Target, cytochrome c from Bacteroidota (possibly one domain of the protein): MNIKKYGLLLMLFCFFYSGLHAQTKKNTTHSGSAASIARGKIVYANICLACHMADGGGVQNMNPPLTQTTYVLGNKTALIKIVLNGFKEDVEINGQTYSNNMTPHSDLKDQQIADVLTYVRKSFGNKAGAISMVEVKKVRAANVAPAK

Starting design, a 93-residue minibinder: EKLKKIKKSFAKTMAKQMNKRFRRLGGPDGVDYFSPSFVYQLLTSDPKTFEKLFKEKFERLKKSLGNFDPKDLKTLKIQFYQNLLEFRKTYGF

The site comprised a helical stretch of the target, from Lys41 to Cys51, and loops bearing Met53, Ala54, Gly58 to Asn63, and Asn100. Binder helix 1 lay against the target's Asn46, Leu49 and Ala50 and reached the loops around Met62, while helix 4 ran from Gly58 and Met53 to Lys41 and Ile42. All structures and binding effects were computed, not measured, and may be mistaken. Each variant carried substitutions in the binder and was compared with the parent sequence, the best design up to that point.

## Variant 1: positions 10 and 20

Phe10Leu with Lys20Leu lowered predicted affinity sharply. Phe10 had covered the target's Leu49 and Ala50, while Lys20 had rested on Met62 and hydrogen-bonded to Asn100. No reliable complex was modelled, but leucine offers less surface than phenylalanine and lacks lysine's hydrogen-bonding tip, so either change could have been responsible.

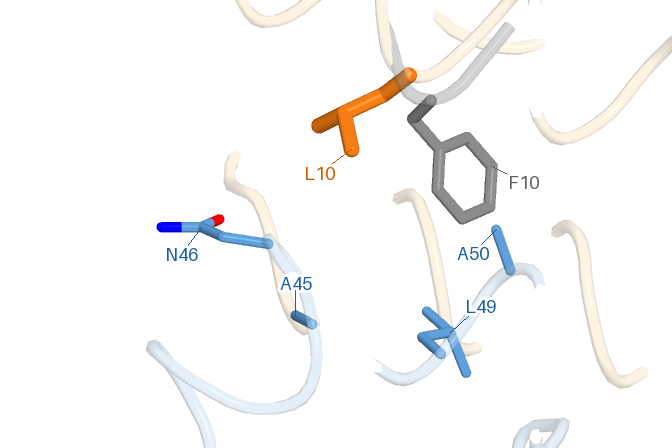
Phe10Leu overlaid on the parent's pose near target Leu49 and Ala50, with the old side chain gray, the new one orange and target residues blue. Throughout, dashed lines are the polar contacts of just the one model drawn; the discussion ignores those that don't recur across predictions.

## Variant 2: positions 24 and 79

The pair Arg24Gln and Gln79Glu underperformed in silico. Arg24 had lain against the target's Met62, and Gln79 had touched Met53 and hydrogen-bonded to the Gly58 backbone. The new arrangement was uncertain. Glutamine has a shorter reach than arginine, and glutamate cannot donate a hydrogen bond as an amide can.

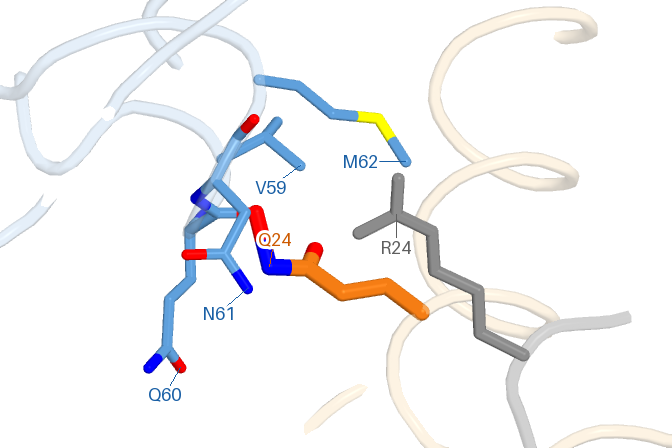
Arg24Gln beside target Val59, Gln60, Asn61 and Met62.

## Variant 3: positions 10 and 83

With Phe10Asp and Asn83Gln, predicted affinity fell steeply, and the binder could not be placed reliably. Aspartate would bring a charge to the target's nonpolar Leu49 and Ala50. Asn83 had hydrogen-bonded to the target backbone at Leu49 and Ala54, a geometry that one extra methylene might spoil.

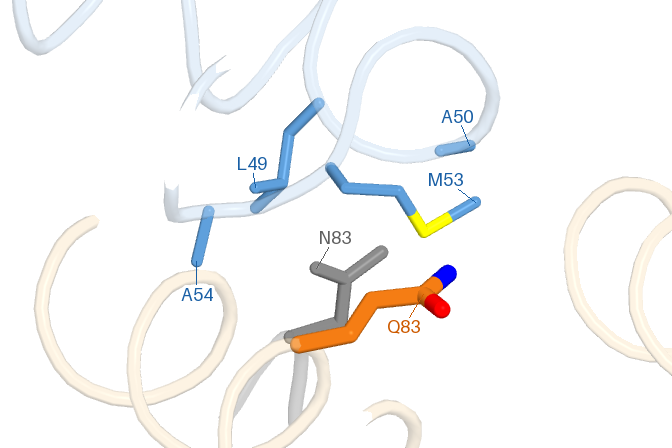
Asn83Gln overlaid on the parent's pose, with target Leu49, Ala50, Met53 and Ala54.

## Variant 4: positions 10, 17 and 86

Combining Phe10Leu, Gln17Glu and Glu86Lys gave a variant that greatly underperformed in silico and had no trustworthy pose. Glu86 had formed a salt bridge with the target's Lys41, which lysine would be expected to turn into repulsion. The loss of the Phe10 ring, or a new charge where Gln17 had hydrogen-bonded to target Asn63, may also have contributed.

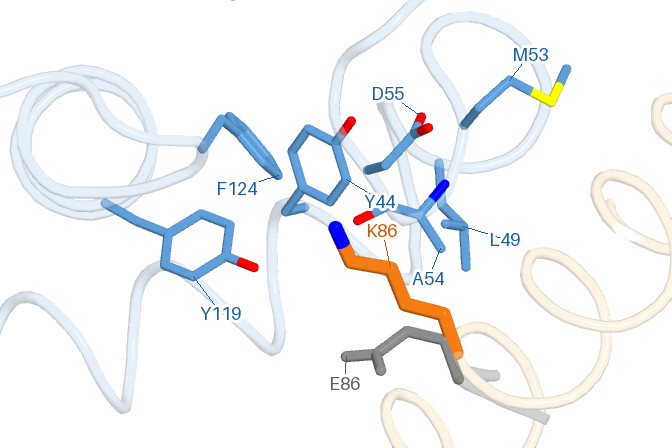
Glu86Lys overlaid on the parent's pose, near target Tyr44, Leu49, Ala54 and Asp55.

## Variant 5: positions 10, 13 and 14

Phe10His, Thr13Ser and Met14Phe together reduced predicted affinity. All three original side chains had packed around the target's Ala50, and the new contacts could not be established. A more polar ring at position 10 or a rigid, bulky one at 14 may have fitted this small nonpolar patch poorly.

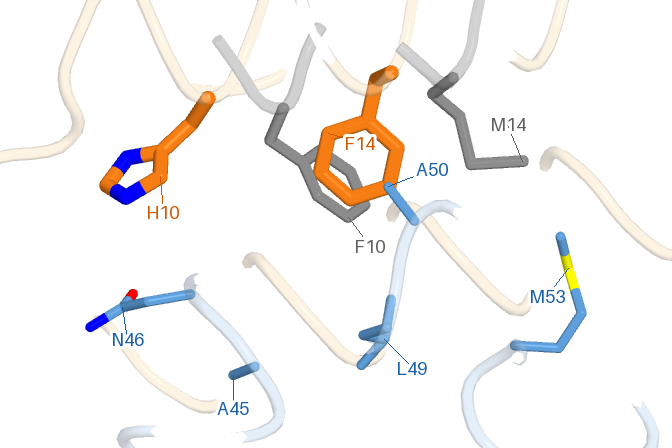
Phe10His and Met14Phe near target Leu49, Ala50 and Met53.

## Variant 6: positions 13 and 90

Thr13Ala with Thr90Val raised predicted affinity. Ala13 only grazed the target's Ala50, suggesting that the threonine's packing there was dispensable. Val90 kept the contacts with target Ile42 and Ala45 while exchanging a hydroxyl for a methyl, which plausibly suited these nonpolar neighbours. The two effects could not be separated, and both substitutions entered the parent sequence.

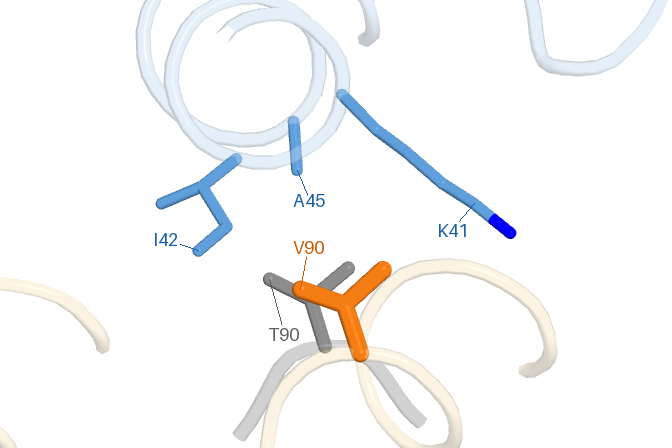
Thr90Val with target Lys41, Ile42 and Ala45.

## Variant 7: positions 10 and 21

Predicted affinity dropped heavily with Phe10Tyr and Arg21Glu, and no dependable pose emerged. Tyrosine would add a hydroxyl near the target's Leu49 and Ala50. Arg21 had stretched across target Val59 and Met62, which the shorter glutamate would probably cover less well.

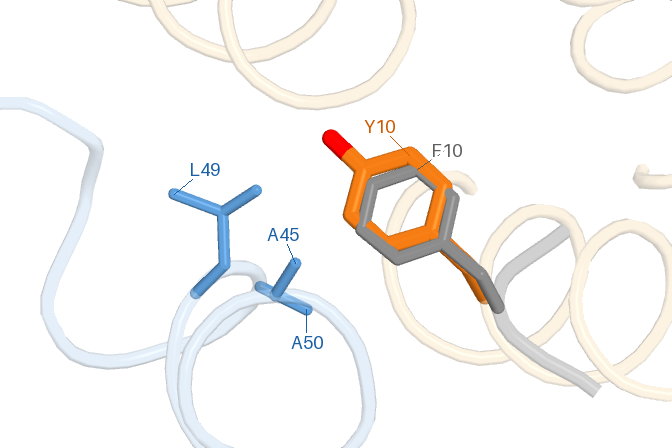
Phe10Tyr beside target Ala45, Leu49 and Ala50.

## Variant 8: positions 20 and 91

The variant carrying Lys20Leu and Tyr91Met underperformed by a wide margin in silico. Although its placement was unresolved, its chemistry suggested a cause: nonpolar side chains had replaced two hydrogen-bonding partners, Lys20 for the target's Asn100 and Tyr91 for Asn46.

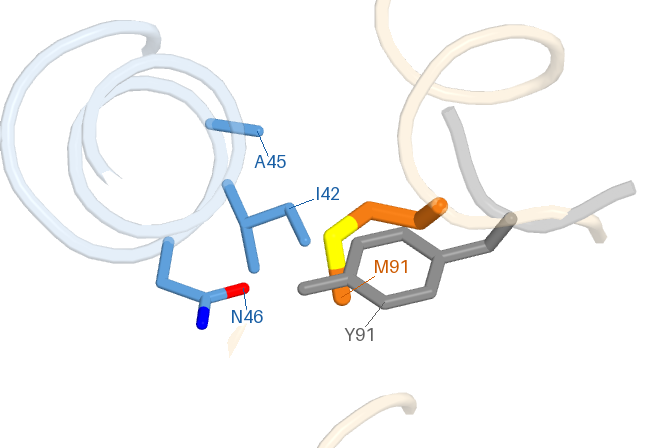
Tyr91Met overlaid on the parent's pose, with target Ile42, Ala45 and Asn46.

## Variant 9: positions 24 and 86

Arg24Gln paired with Glu86Lys caused a large fall in predicted affinity and left the binding mode undefined. The side chain facing the target's Met62 was shortened, and the partner of Lys41 was reversed in charge. Like charges at the former salt bridge offered a plausible, though unisolated, explanation.

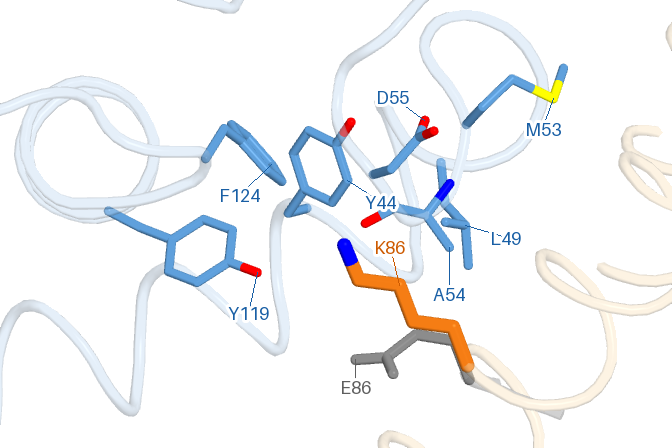
Glu86Lys overlaid on the parent's pose, among target Tyr44, Leu49, Met53 and Ala54.

## Variant 10: positions 83 and 87

Two histidines, Asn83His and Phe87His, lowered predicted affinity substantially. No convincing complex was obtained. An imidazole may be unable to reproduce the bonds from Asn83 to the target backbone, and it is more polar than the Phe87 ring that had rested on target Ala45.

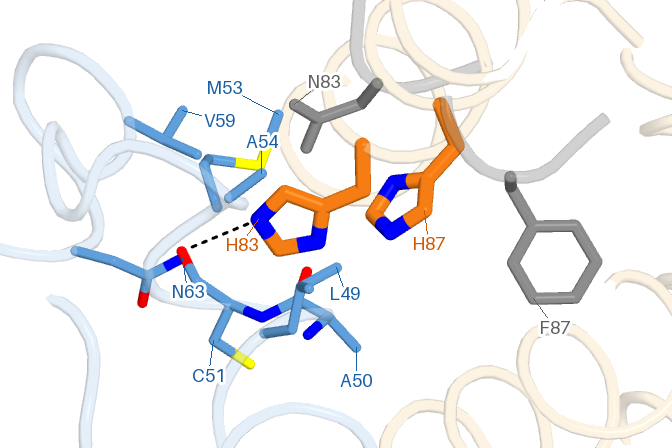
Asn83His and Phe87His near target Leu49, Ala50, Met53 and Ala54.

## Variant 11: positions 83 and 86

Asn83Gln with Glu86Ile fell far short of the parent sequence in silico, again without a reliable pose. Isoleucine might preserve packing on the target's Leu49 but could not form a salt bridge with Lys41, while the longer amide at 83 probably sat less well against the target backbone.

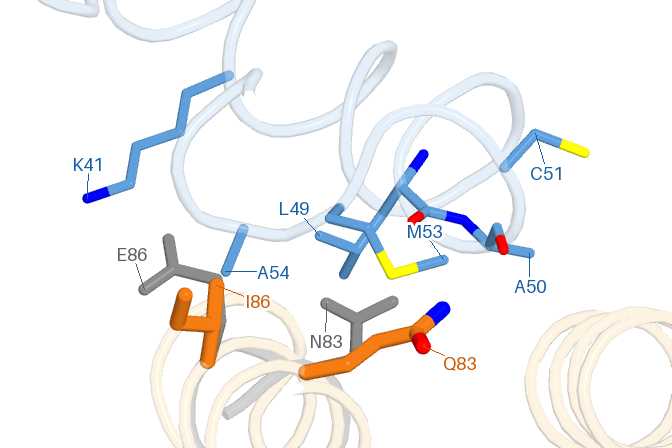
Asn83Gln and Glu86Ile overlaid on the parent's pose, with target Lys41, Leu49, Met53 and Ala54.

## Variant 12: positions 24, 82 and 90

For Arg24Ser, Gln82Ala and Val90Ile, predicted affinity was much lower. Ser24 made no consistent contact where arginine had met the target's Met62. Ile90, although larger than valine, only brushed target Lys41, Ile42 and Ala45, and position 82 remained marginal at Ala54. Binder Lys89 was no longer close to the like-charged target Lys41, but weaker packing at both ends of the site apparently outweighed any relief.

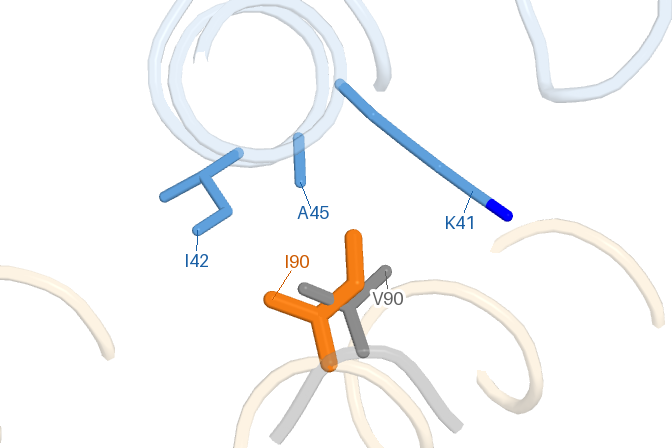
Val90Ile facing target Lys41, Ile42 and Ala45.

## Variant 13: positions 6, 24 and 79

Ile6Val, Arg24Lys and Gln79Ala jointly produced a steep decline in predicted affinity, with an uncertain pose. Ile6 had made only slight contact with the target's Asn46. Likelier causes were the removal of the Gln79 amide, which had bonded to the target's Gly58 backbone, and the loss of the flat guanidinium beside Met62, although lysine retained the charge.

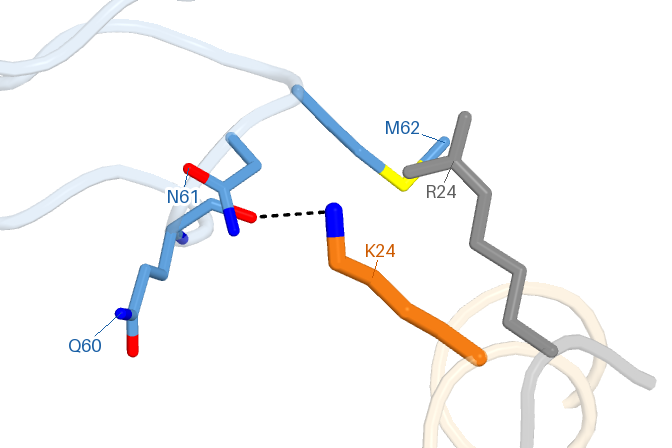
Arg24Lys next to target Gln60, Asn61 and Met62.

## Variant 14: positions 82 and 91

The variant with Gln82Asp and Tyr91His greatly outperformed the parent sequence in silico. His91 preserved the hydrogen bond to the target's Asn46 with a smaller ring, and binder Ile6 now packed against that same residue. Asp82, like the glutamine, scarcely reached target Ala54. A closer fit around Asn46 may have helped, but these modest changes did not fully explain the gain. Both substitutions were carried forward.

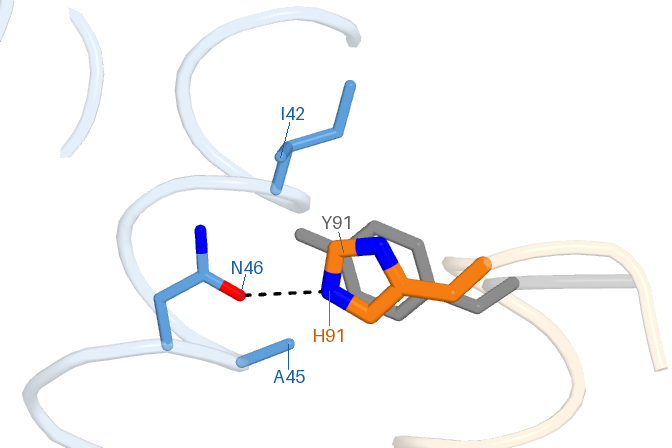
Tyr91His with target Ile42, Ala45 and Asn46.

## Variant 15: positions 21, 83 and 87

Arg21Glu, Asn83Glu and Phe87Tyr sent predicted affinity far down, and no pose could be trusted. Glu83 would place a carboxylate against the target backbone at Leu49 and Ala54, where asparagine had been able to donate hydrogen bonds. Shortening Arg21 over target Val59 and Met62, or adding a hydroxyl near Ala45, could have compounded this.

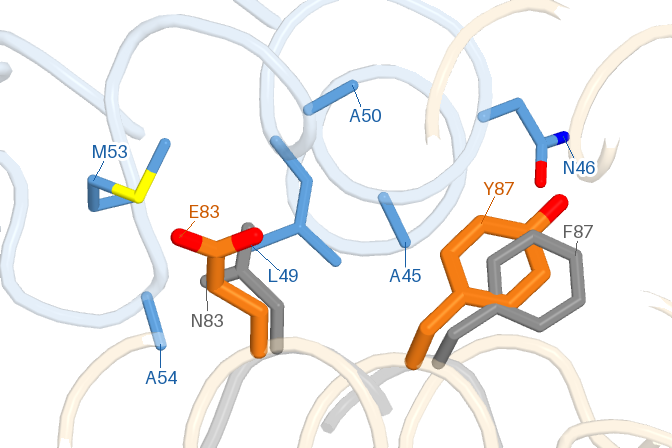
Asn83Glu and Phe87Tyr overlaid on the parent's pose, near target Ala45, Leu49, Met53 and Ala54.

## Variant 16: positions 4, 17 and 93

Predicted affinity rose with Lys4Glu, Gln17Met and Phe93Leu. Gln17 had touched the target's Met53 and hydrogen-bonded to Asn63, whereas Met17 packed on Met62, suggesting that nonpolar contact could replace that bond. Positions 4 and 93 had no persistent target contact before or after, though indirect effects remained possible. All three substitutions joined the parent sequence.

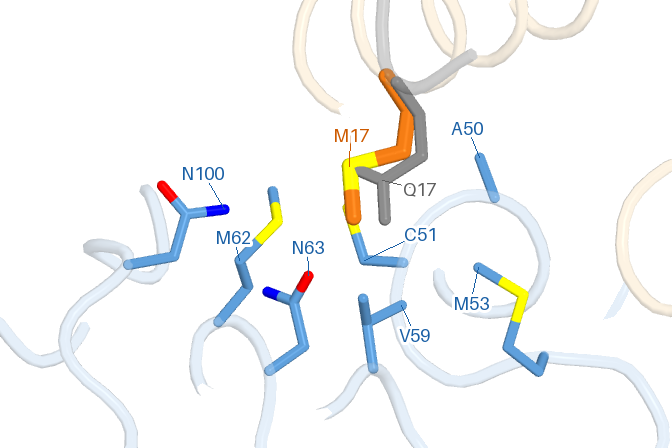
Gln17Met among target Met53, Val59, Met62 and Asn63.

## Variant 17: positions 17 and 87

Met17Ile with Phe87Tyr underperformed in silico. Both side chains gained a neighbour: Ile17 touched the target's Cys51 as well as Met62, and Tyr87 touched Leu49 as well as Ala45. However, binder Gln79 lost its packing on target Met53 and its hydrogen bond to the Gly58 backbone. The local gains may have shifted the binder at the expense of these contacts.

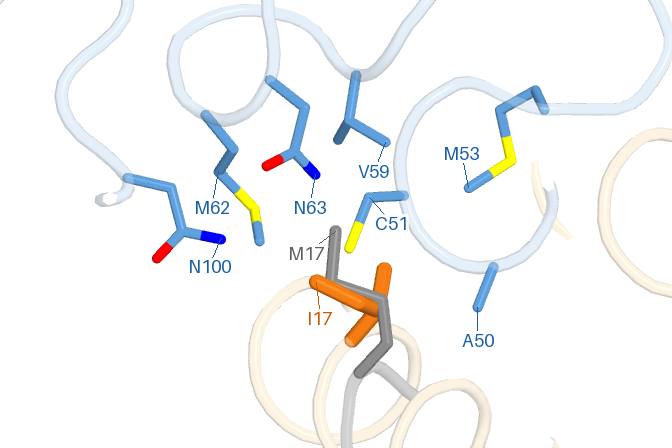
Met17Ile near target Cys51, Met53, Val59 and Met62.

## What the predictions favored

The best design was variant 16: EKLEKIKKSFAKAMAKMMNKRFRRLGGPDGVDYFSPSFVYQLLTSDPKTFEKLFKEKFERLKKSLGNFDPKDLKTLKIQFYDNLLEFRKVHGL

It carried Lys4Glu, Thr13Ala, Gln17Met, Gln82Asp, Thr90Val, Tyr91His and Phe93Leu, far outperformed the starting design in silico, and had a confidently modelled interface.

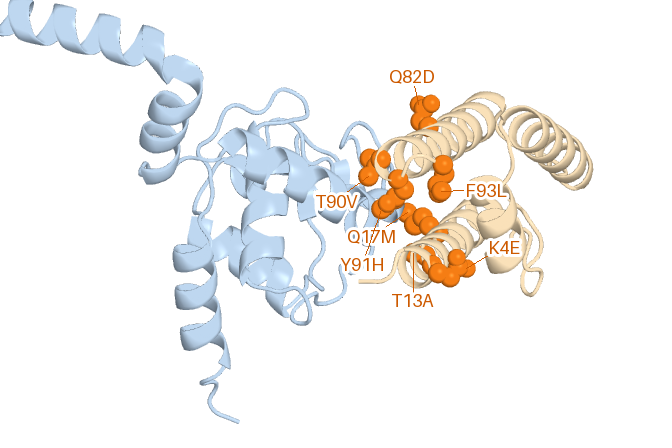
The final complex, with the target pale blue, the binder pale orange and side chains that differ from the start as orange spheres.

Because substitutions were always made in groups, the preferences at single positions remained inferences. On helix 1, the predictions favored Phe10 and Met14 over the target's nonpolar Leu49 and Ala50, and long side chains around its Met62: Met17, Lys20, Arg21 and Arg24. Lys20 also hydrogen-bonded to target Asn100, and Arg24 to the Gln60 backbone.

On helix 4, they favored amides against the target backbone, Gln79 at Gly58 and Asn83 at Leu49 and Ala54, along with an acidic Glu86 opposite target Lys41. Phe87 and the compact Val90 supplied nonpolar cover for the target's Ile42 and Ala45, while a small hydrogen-bonding ring, His91, met Asn46 with support from binder Ile6.

Every variant that altered binder Phe10, Lys20, Arg21, Arg24, Gln79, Asn83, Glu86 or Phe87 underperformed in silico, even with conservative replacements. The predictions therefore argued against polar groups on the Leu49 and Ala50 patch, shorter side chains at 20, 21 and 24, a lysine at 86, and extra packing gained at the cost of hydrogen bonds to the target backbone.